Researcher: The target is adenylate kinase from Ditrysia: MSAERILWKSQKTYFSIVHRRDRHHRSSVLAPIDTSKKPIVWVLGGPGSGKGTQCEKIIAKYGFTHLSTGDLLRAEVKSGSERAKCLTAIMERGELVPNEIVLDLLKEAILARADQSKGFLIDGYPREKSQGIAFEQAIAPVTVIIYFEASSETLTKRLLGRAESSGRADDNEETIKLRLKTFLDNNDLVLAQYPEKLRRINAEESVDVIFGEVQKILDPLVVN

The starting nanobody, numbered sequentially along its chain, is: ELQLVESGGGLVQAGGSLTVSCAASGFLVSKNMMGWSRQAPGKERELVAAIEPGGPASYADTVKGRFTISRDNAKNTLYLQMNSLKPEDTAMYYCAKIDVDDQYIRFYWGQGTQVTVSG

In silico complex, binder last:
Amino acid sequence: MSAERILWKSQKTYFSIVHRRDRHHRSSVLAPIDTSKKPIVWVLGGPGSGKGTQCEKIIAKYGFTHLSTGDLLRAEVKSGSERAKCLTAIMERGELVPNEIVLDLLKEAILARADQSKGFLIDGYPREKSQGIAFEQAIAPVTVIIYFEASSETLTKRLLGRAESSGRADDNEETIKLRLKTFLDNNDLVLAQYPEKLRRINAEESVDVIFGEVQKILDPLVVN
Amino acid sequence: ELQLVESGGGLVQAGGSLTVSCAASGFLVSKNMMGWSRQAPGKERELVAAIEPGGPASYADTVKGRFTISRDNAKNTLYLQMNSLKPEDTAMYYCAKIDVDDQYIRFYWGQGTQVTVSG
């Protein structure tokens, strides 16, 4: 995608949505996207759950568009856009990324790929109760939620092994346990909102066994 | 414990060149997204260059073609090579480790090194 096209799209969207038109400026008032023929899959799992490996296998087999909120945020920070400068200023003050920015990034990515995509694999969202509601209001209803579940002991062990090989300074045992507790507490609240769409998978099994369970969930969604 | 120590700043004439360095400890520069920000007097801090673990680099429009971010993984050191310097490049330059999780971005900053462009 050329820089000229990005700037052109930004100018038109920015002028019509941003600060001058209240209804289009906020993600909570944006019209939902028509994705009725494309599955929207949320993938949930704590740090160390093996979610990333399973996402790679899903992409390879089903051709879904993988949208990682971490990747979208990294790309936005690197872009040098006005939104990237705003994000940098917010984070220099230790503030969380506003949910509406994350939703805008997701909506933009979905719109950019809606015609060509076989479905969307949303990774890293939602992380709390209100975010799931906001996604469905601003973007589209979720089709199915896949939760890769493992015990906190298993997740801690996996994360400590990763810290030894990665050289990440913040991956000591105490920090890992706190991150896991925060994830698990918020995750339970998110999952409780979607009892009929939720599919739990035992992430303590081998990669191939886990993917076999993923296929049982996703095969019915794919029309050929 | 994470540390970032910038060095190599100084006074340089307009049109000149300067390289600033950032020695990192407590983590591997090769495994993390890294960047350089600058803050001129009376202005907000601005990210001017960033580099991924796998190596694509990105630049702000104001420095594109003039600045180059690089790293030496063996020395665990990040560099910013600045060419064709202008008086408006005068700023405190900060090394950054950029930690991105799902919906959270966290910057770890050094104390900075002053670059002053005269003329």

Modeller: All structures and binding effects here are computed, not measured.

Researcher: Does binding survive the nanobody mutations p.Leu28Thr in CDR1 and p.Gln103Asp in CDR3 intact?

Modeller: No, it is predicted to weaken sharply. Binder Leu28 only grazes the target, but Gln103 rests against target Val102, Tyr125 and Arg127, hydrogen-bonding to Gln131 and the Gly124 backbone. This candidate has no reliable pose, and the two effects cannot be separated.

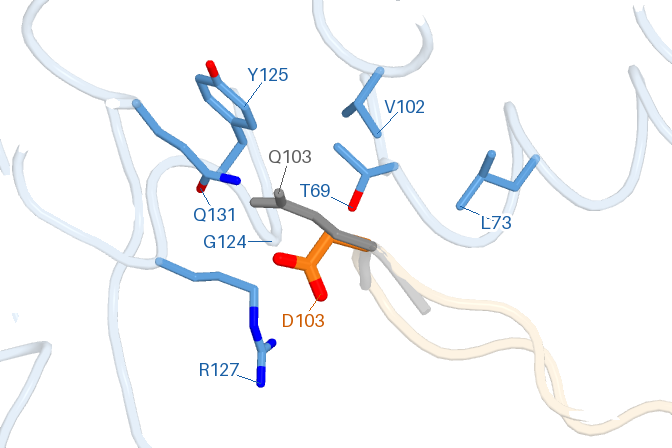
Mutation p.Gln103Asp, old side chain gray and new orange, with target residues including Gly124, Arg127 and Gln131 in blue. Dashes in these pictures mark polar contacts in a single prediction; the text counts only contacts that most of the models share.

Researcher: How would you characterise the impact of p.Gln103Ile on the bound state?

Modeller: The modelled complex is greatly destabilised, with no dependable placement. Isoleucine's branched hydrocarbon cannot make glutamine's side-chain hydrogen bonds, which probably matter here.

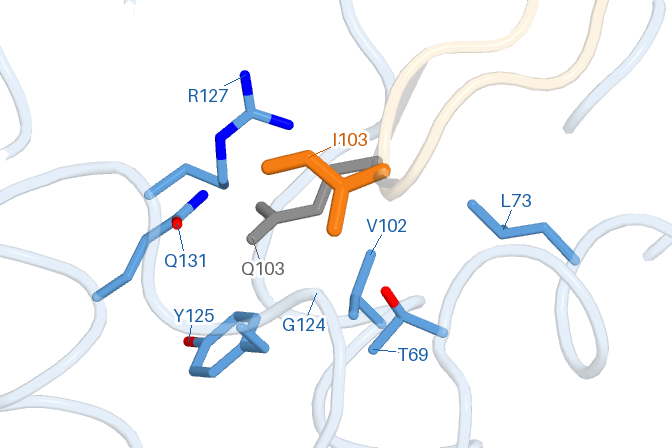
Mutation p.Gln103Ile beside target Gly124, Tyr125 and Gln131.

Researcher: Would p.Val100Thr, in CDR3, make a stronger or a weaker candidate?

Modeller: Much weaker, the prediction suggests. Binder Val100 sits against target Gly70, Leu73 and Arg74, its backbone hydrogen-bonding to Arg74. Threonine's contacts are uncertain, but its shape is similar, so this helical patch may disfavour a hydroxyl replacing a methyl.

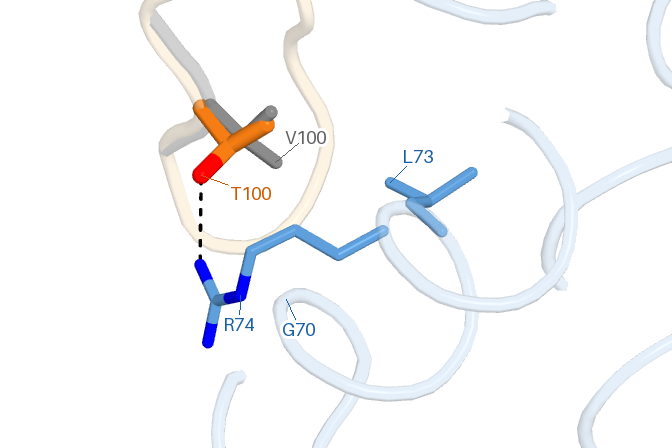
Mutation p.Val100Thr with target Gly70, Leu73 and Arg74.

Researcher: Does binding survive p.Lys31Gly in CDR1 with p.Asp102Glu in CDR3?

Modeller: Yes, and it is predicted to improve, making this the working design. Binder position 31 brushes target Ser166 either way. Like aspartate, Glu102 pairs with target Arg127, hydrogen-bonds through its backbone to Thr69 and Gly70, and lies near the like-charged Asp123. It adds a salt bridge to target Lys51. Longer reach plausibly helps, though neither mutation is tested alone.

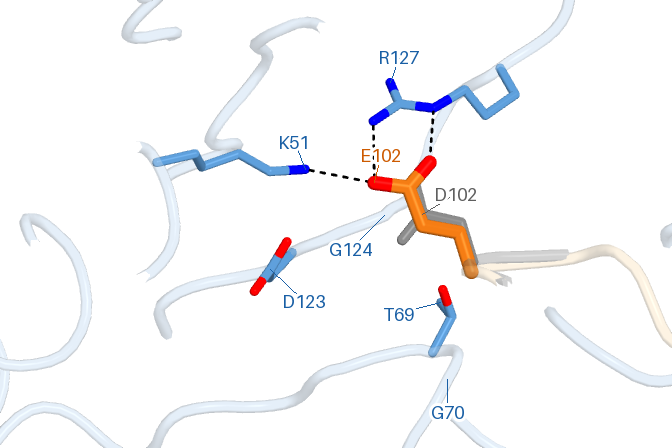
Mutation p.Asp102Glu among target Lys51, Asp123 and Arg127.

Researcher: What do p.Gln103Met and p.Tyr104Trp, both in CDR3, do to the bound state?

Modeller: They are predicted to destabilise it severely. In the working design, binder Tyr104 lies along target Gly94, Glu95 and Leu96. Tryptophan is bulkier, and methionine lacks the amide that bonds to target Gly124 and Gln131. No trustworthy pose emerges, and either could contribute.

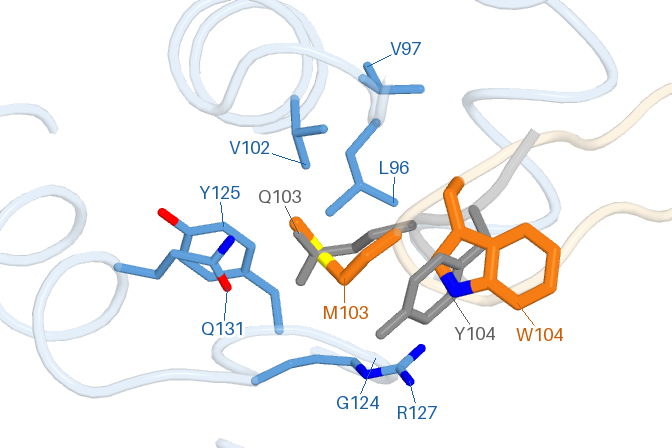
Mutations p.Gln103Met and p.Tyr104Trp near target Leu96, Gly124 and Gln131.

Researcher: Is a candidate with p.Glu52Gln, in CDR2, stronger or weaker?

Modeller: Far weaker, by prediction. Binder Glu52 forms a salt bridge with target Lys78. The new arrangement is unresolved, but glutamine is about the same size and neutral, so the charge seems important.

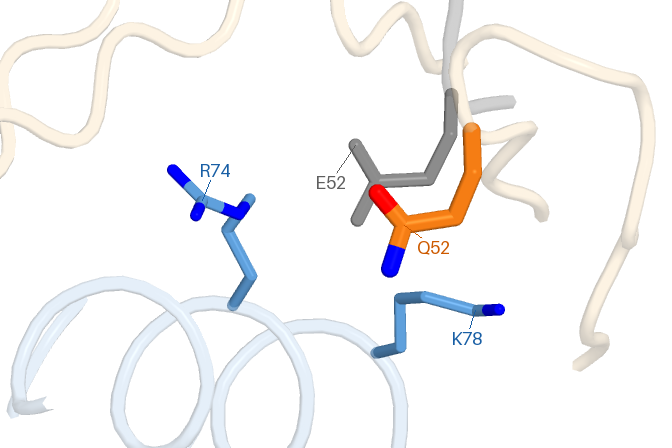
Mutation p.Glu52Gln with target Arg74 and Lys78.

Researcher: Does binding withstand p.Gly26Thr in CDR1 together with p.Gln103Leu?

Modeller: No, predicted binding falls steeply, leaving no clear pose. Binder Gly26 only skims target Ala169 in the working design. Leucine, like isoleucine, cannot supply Gln103's side-chain hydrogen bonds, a likely cost, although threonine may add its own.

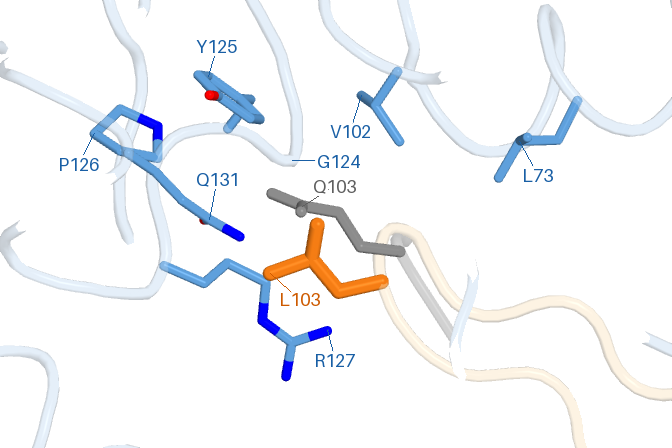
Mutation p.Gln103Leu beside target Val102, Gly124 and Gln131.

Researcher: How do p.Val100Asp and p.Tyr104Gln affect the bound state?

Modeller: The computed complex is strongly destabilised, and its contacts cannot be assigned. Aspartate puts charge where valine meets target Leu73, while glutamine removes the ring beside target Leu96. Both may sacrifice nonpolar packing.

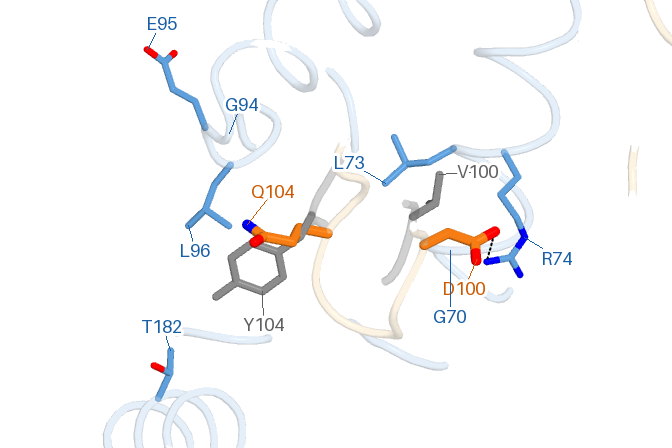
Mutations p.Val100Asp and p.Tyr104Gln with target Leu73, Arg74 and Leu96.

Researcher: Would p.Gly55Lys, in CDR2, bind more strongly or more weakly?

Modeller: More strongly, the prediction indicates, and it joins the working design. Binder Gly55 has no stable contact, and lysine only brushes target Asp71 and Lys78. Elsewhere, salt bridges appear between binder Glu52 and target Arg74, and between binder Asp101 and target Arg179. Binder Ala50 gains packing against target Lys78 as Glu52 loses it. The benefit may therefore be indirect.

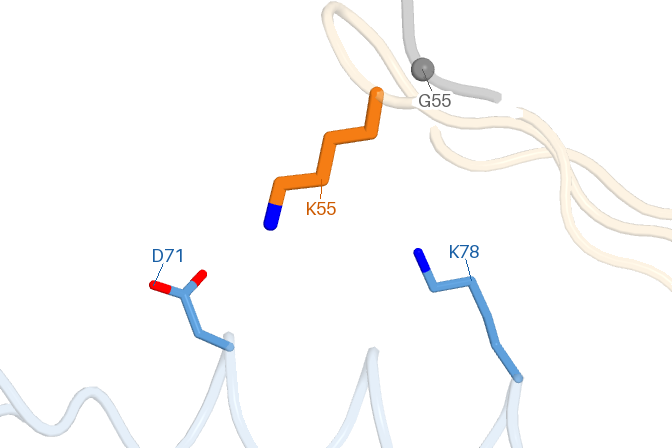
Mutation p.Gly55Lys near target Asp71 and Lys78.

Researcher: Does binding survive p.Gln103His intact?

Modeller: No, it is expected to weaken greatly, with no settled pose. Histidine can hydrogen-bond, but its ring presumably cannot meet target Gly124 and Gln131 as glutamine does. Polarity alone seems insufficient.

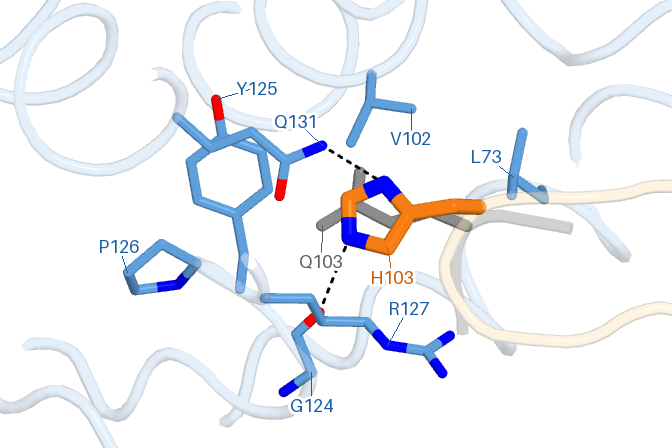
Mutation p.Gln103His among target Gly124, Arg127 and Gln131.

Researcher: How would you characterise the bound state with p.Met33Trp in CDR1 and p.Arg106His in CDR3?

Modeller: It is predicted to be destabilised. Tryptophan keeps methionine's contacts with target Arg74 and Lys78 and adds Val77. Histidine keeps arginine's contact with target Gly94, hydrogen-bonds to its backbone and reaches Arg93. These added contacts do not explain the decline.

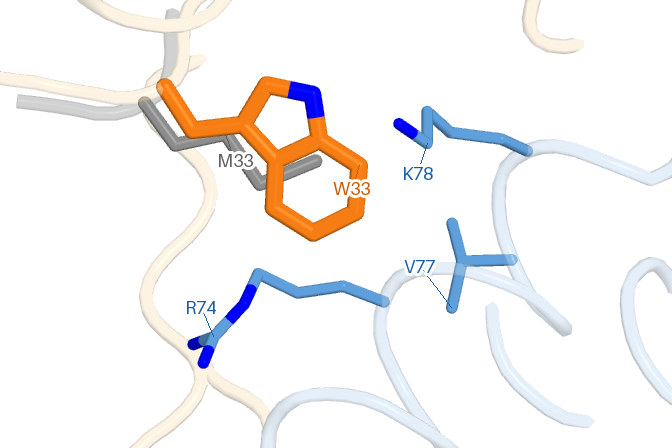
Mutation p.Met33Trp with target Arg74, Val77 and Lys78.

Researcher: Is p.Asp101Asn, in CDR3, a stronger or a weaker candidate?

Modeller: Much weaker in the prediction, which cannot place it reliably. Binder Asp101 pairs with target Arg179, and the similarly sized asparagine is neutral, so losing that salt bridge is the likely cause.

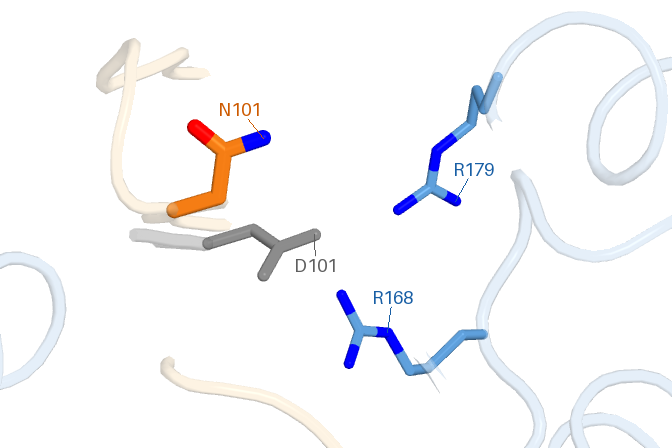
Mutation p.Asp101Asn near target Arg168 and Arg179.

Researcher: Does binding hold up under p.Ser58Gly, in CDR2?

Modeller: Yes, predicted binding improves, and the working design takes it on. Serine rests against target Lys78, which glycine hardly reaches. Binder Met33, Arg45 and Glu52 gain packing with target Val77, Glu92 and Arg74 respectively. Binder Tyr104 and Arg106 lose theirs with target Gly94, as does binder Ile105 with target Leu87. Removing the side chain may let the nanobody settle differently.

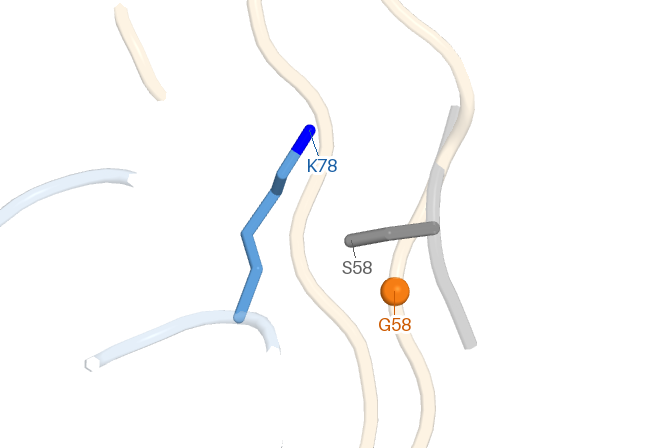
Mutation p.Ser58Gly beside target Lys78.

Researcher: What is the impact of p.Met33Gln with p.Asp101Met on the bound state?

Modeller: It is heavily destabilised, as modelled. Glutamine still touches target Arg74 and hydrogen-bonds to its backbone, but loses methionine's packing against Val77 and Lys78. Binder Met101 finds no lasting partner in place of target Arg179, and binder Arg45 loses its packing with target Glu92. The lost charge echoes p.Asp101Asn, though both mutations may matter.

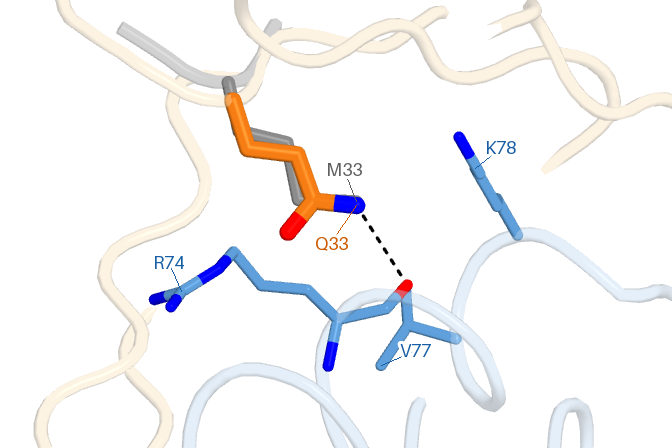
Mutation p.Met33Gln with target Arg74, Val77 and Lys78.

Researcher: Would p.Gln103Met alone be stronger or weaker?

Modeller: Far weaker, as computed. Methionine merely grazes target Arg127, losing glutamine's packing and hydrogen bonds, and binder Glu102 loses its backbone bond to target Gly70. Glutamine may thus also steady the neighbouring backbone.

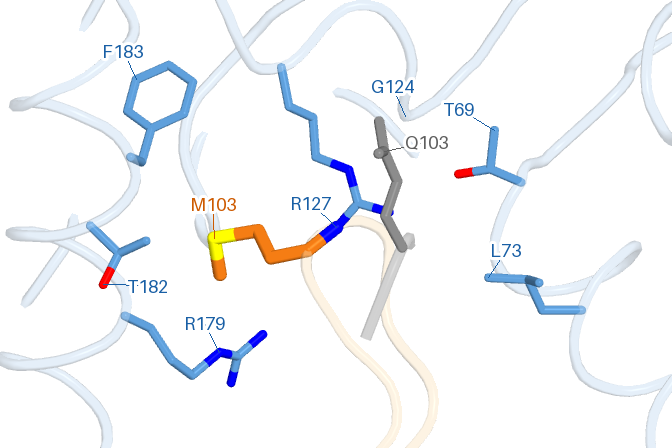
Mutation p.Gln103Met near target Thr69, Gly124 and Arg127.

Researcher: Which candidate ranks highest overall?

Modeller: The one carrying p.Lys31Gly, p.Gly55Lys, p.Ser58Gly and p.Asp102Glu, which has a confidently modelled interface and is predicted to bind far better than the start: ELQLVESGGGLVQAGGSLTVSCAASGFLVSGNMMGWSRQAPGKERELVAAIEPGKPAGYADTVKGRFTISRDNAKNTLYLQMNSLKPEDTAMYYCAKIDVDEQYIRFYWGQGTQVTVSG

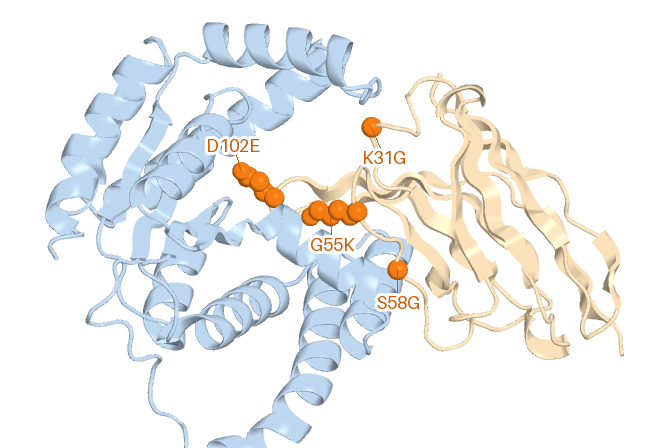
The final complex, target pale blue and binder pale orange, with side chains that differ from the start as orange spheres.

Researcher: What does this target want from a binder?

Modeller: The predictions favour acidic side chains facing its basic ones: binder Glu52 at target Arg74 and Lys78, binder Asp101 at target Arg179, and binder Glu102 at target Lys51 and Arg127. They favour glutamine at binder position 103, bonding to target Gly124 and Gln131, and nonpolar valine at 100. Binder Met33, Ile105 and Phe107 supply further packing, though the latter two are never varied. In CDR2, lysine at 55 and glycine at 58 are preferred despite little direct contact.

They argue against neutralising binder positions 52 or 101, making 100 polar, or replacing Gln103, even with something similar in size or polarity. Replacements at 33 and 104 also fare poorly, but only appear alongside other mutations, so that warning is less certain.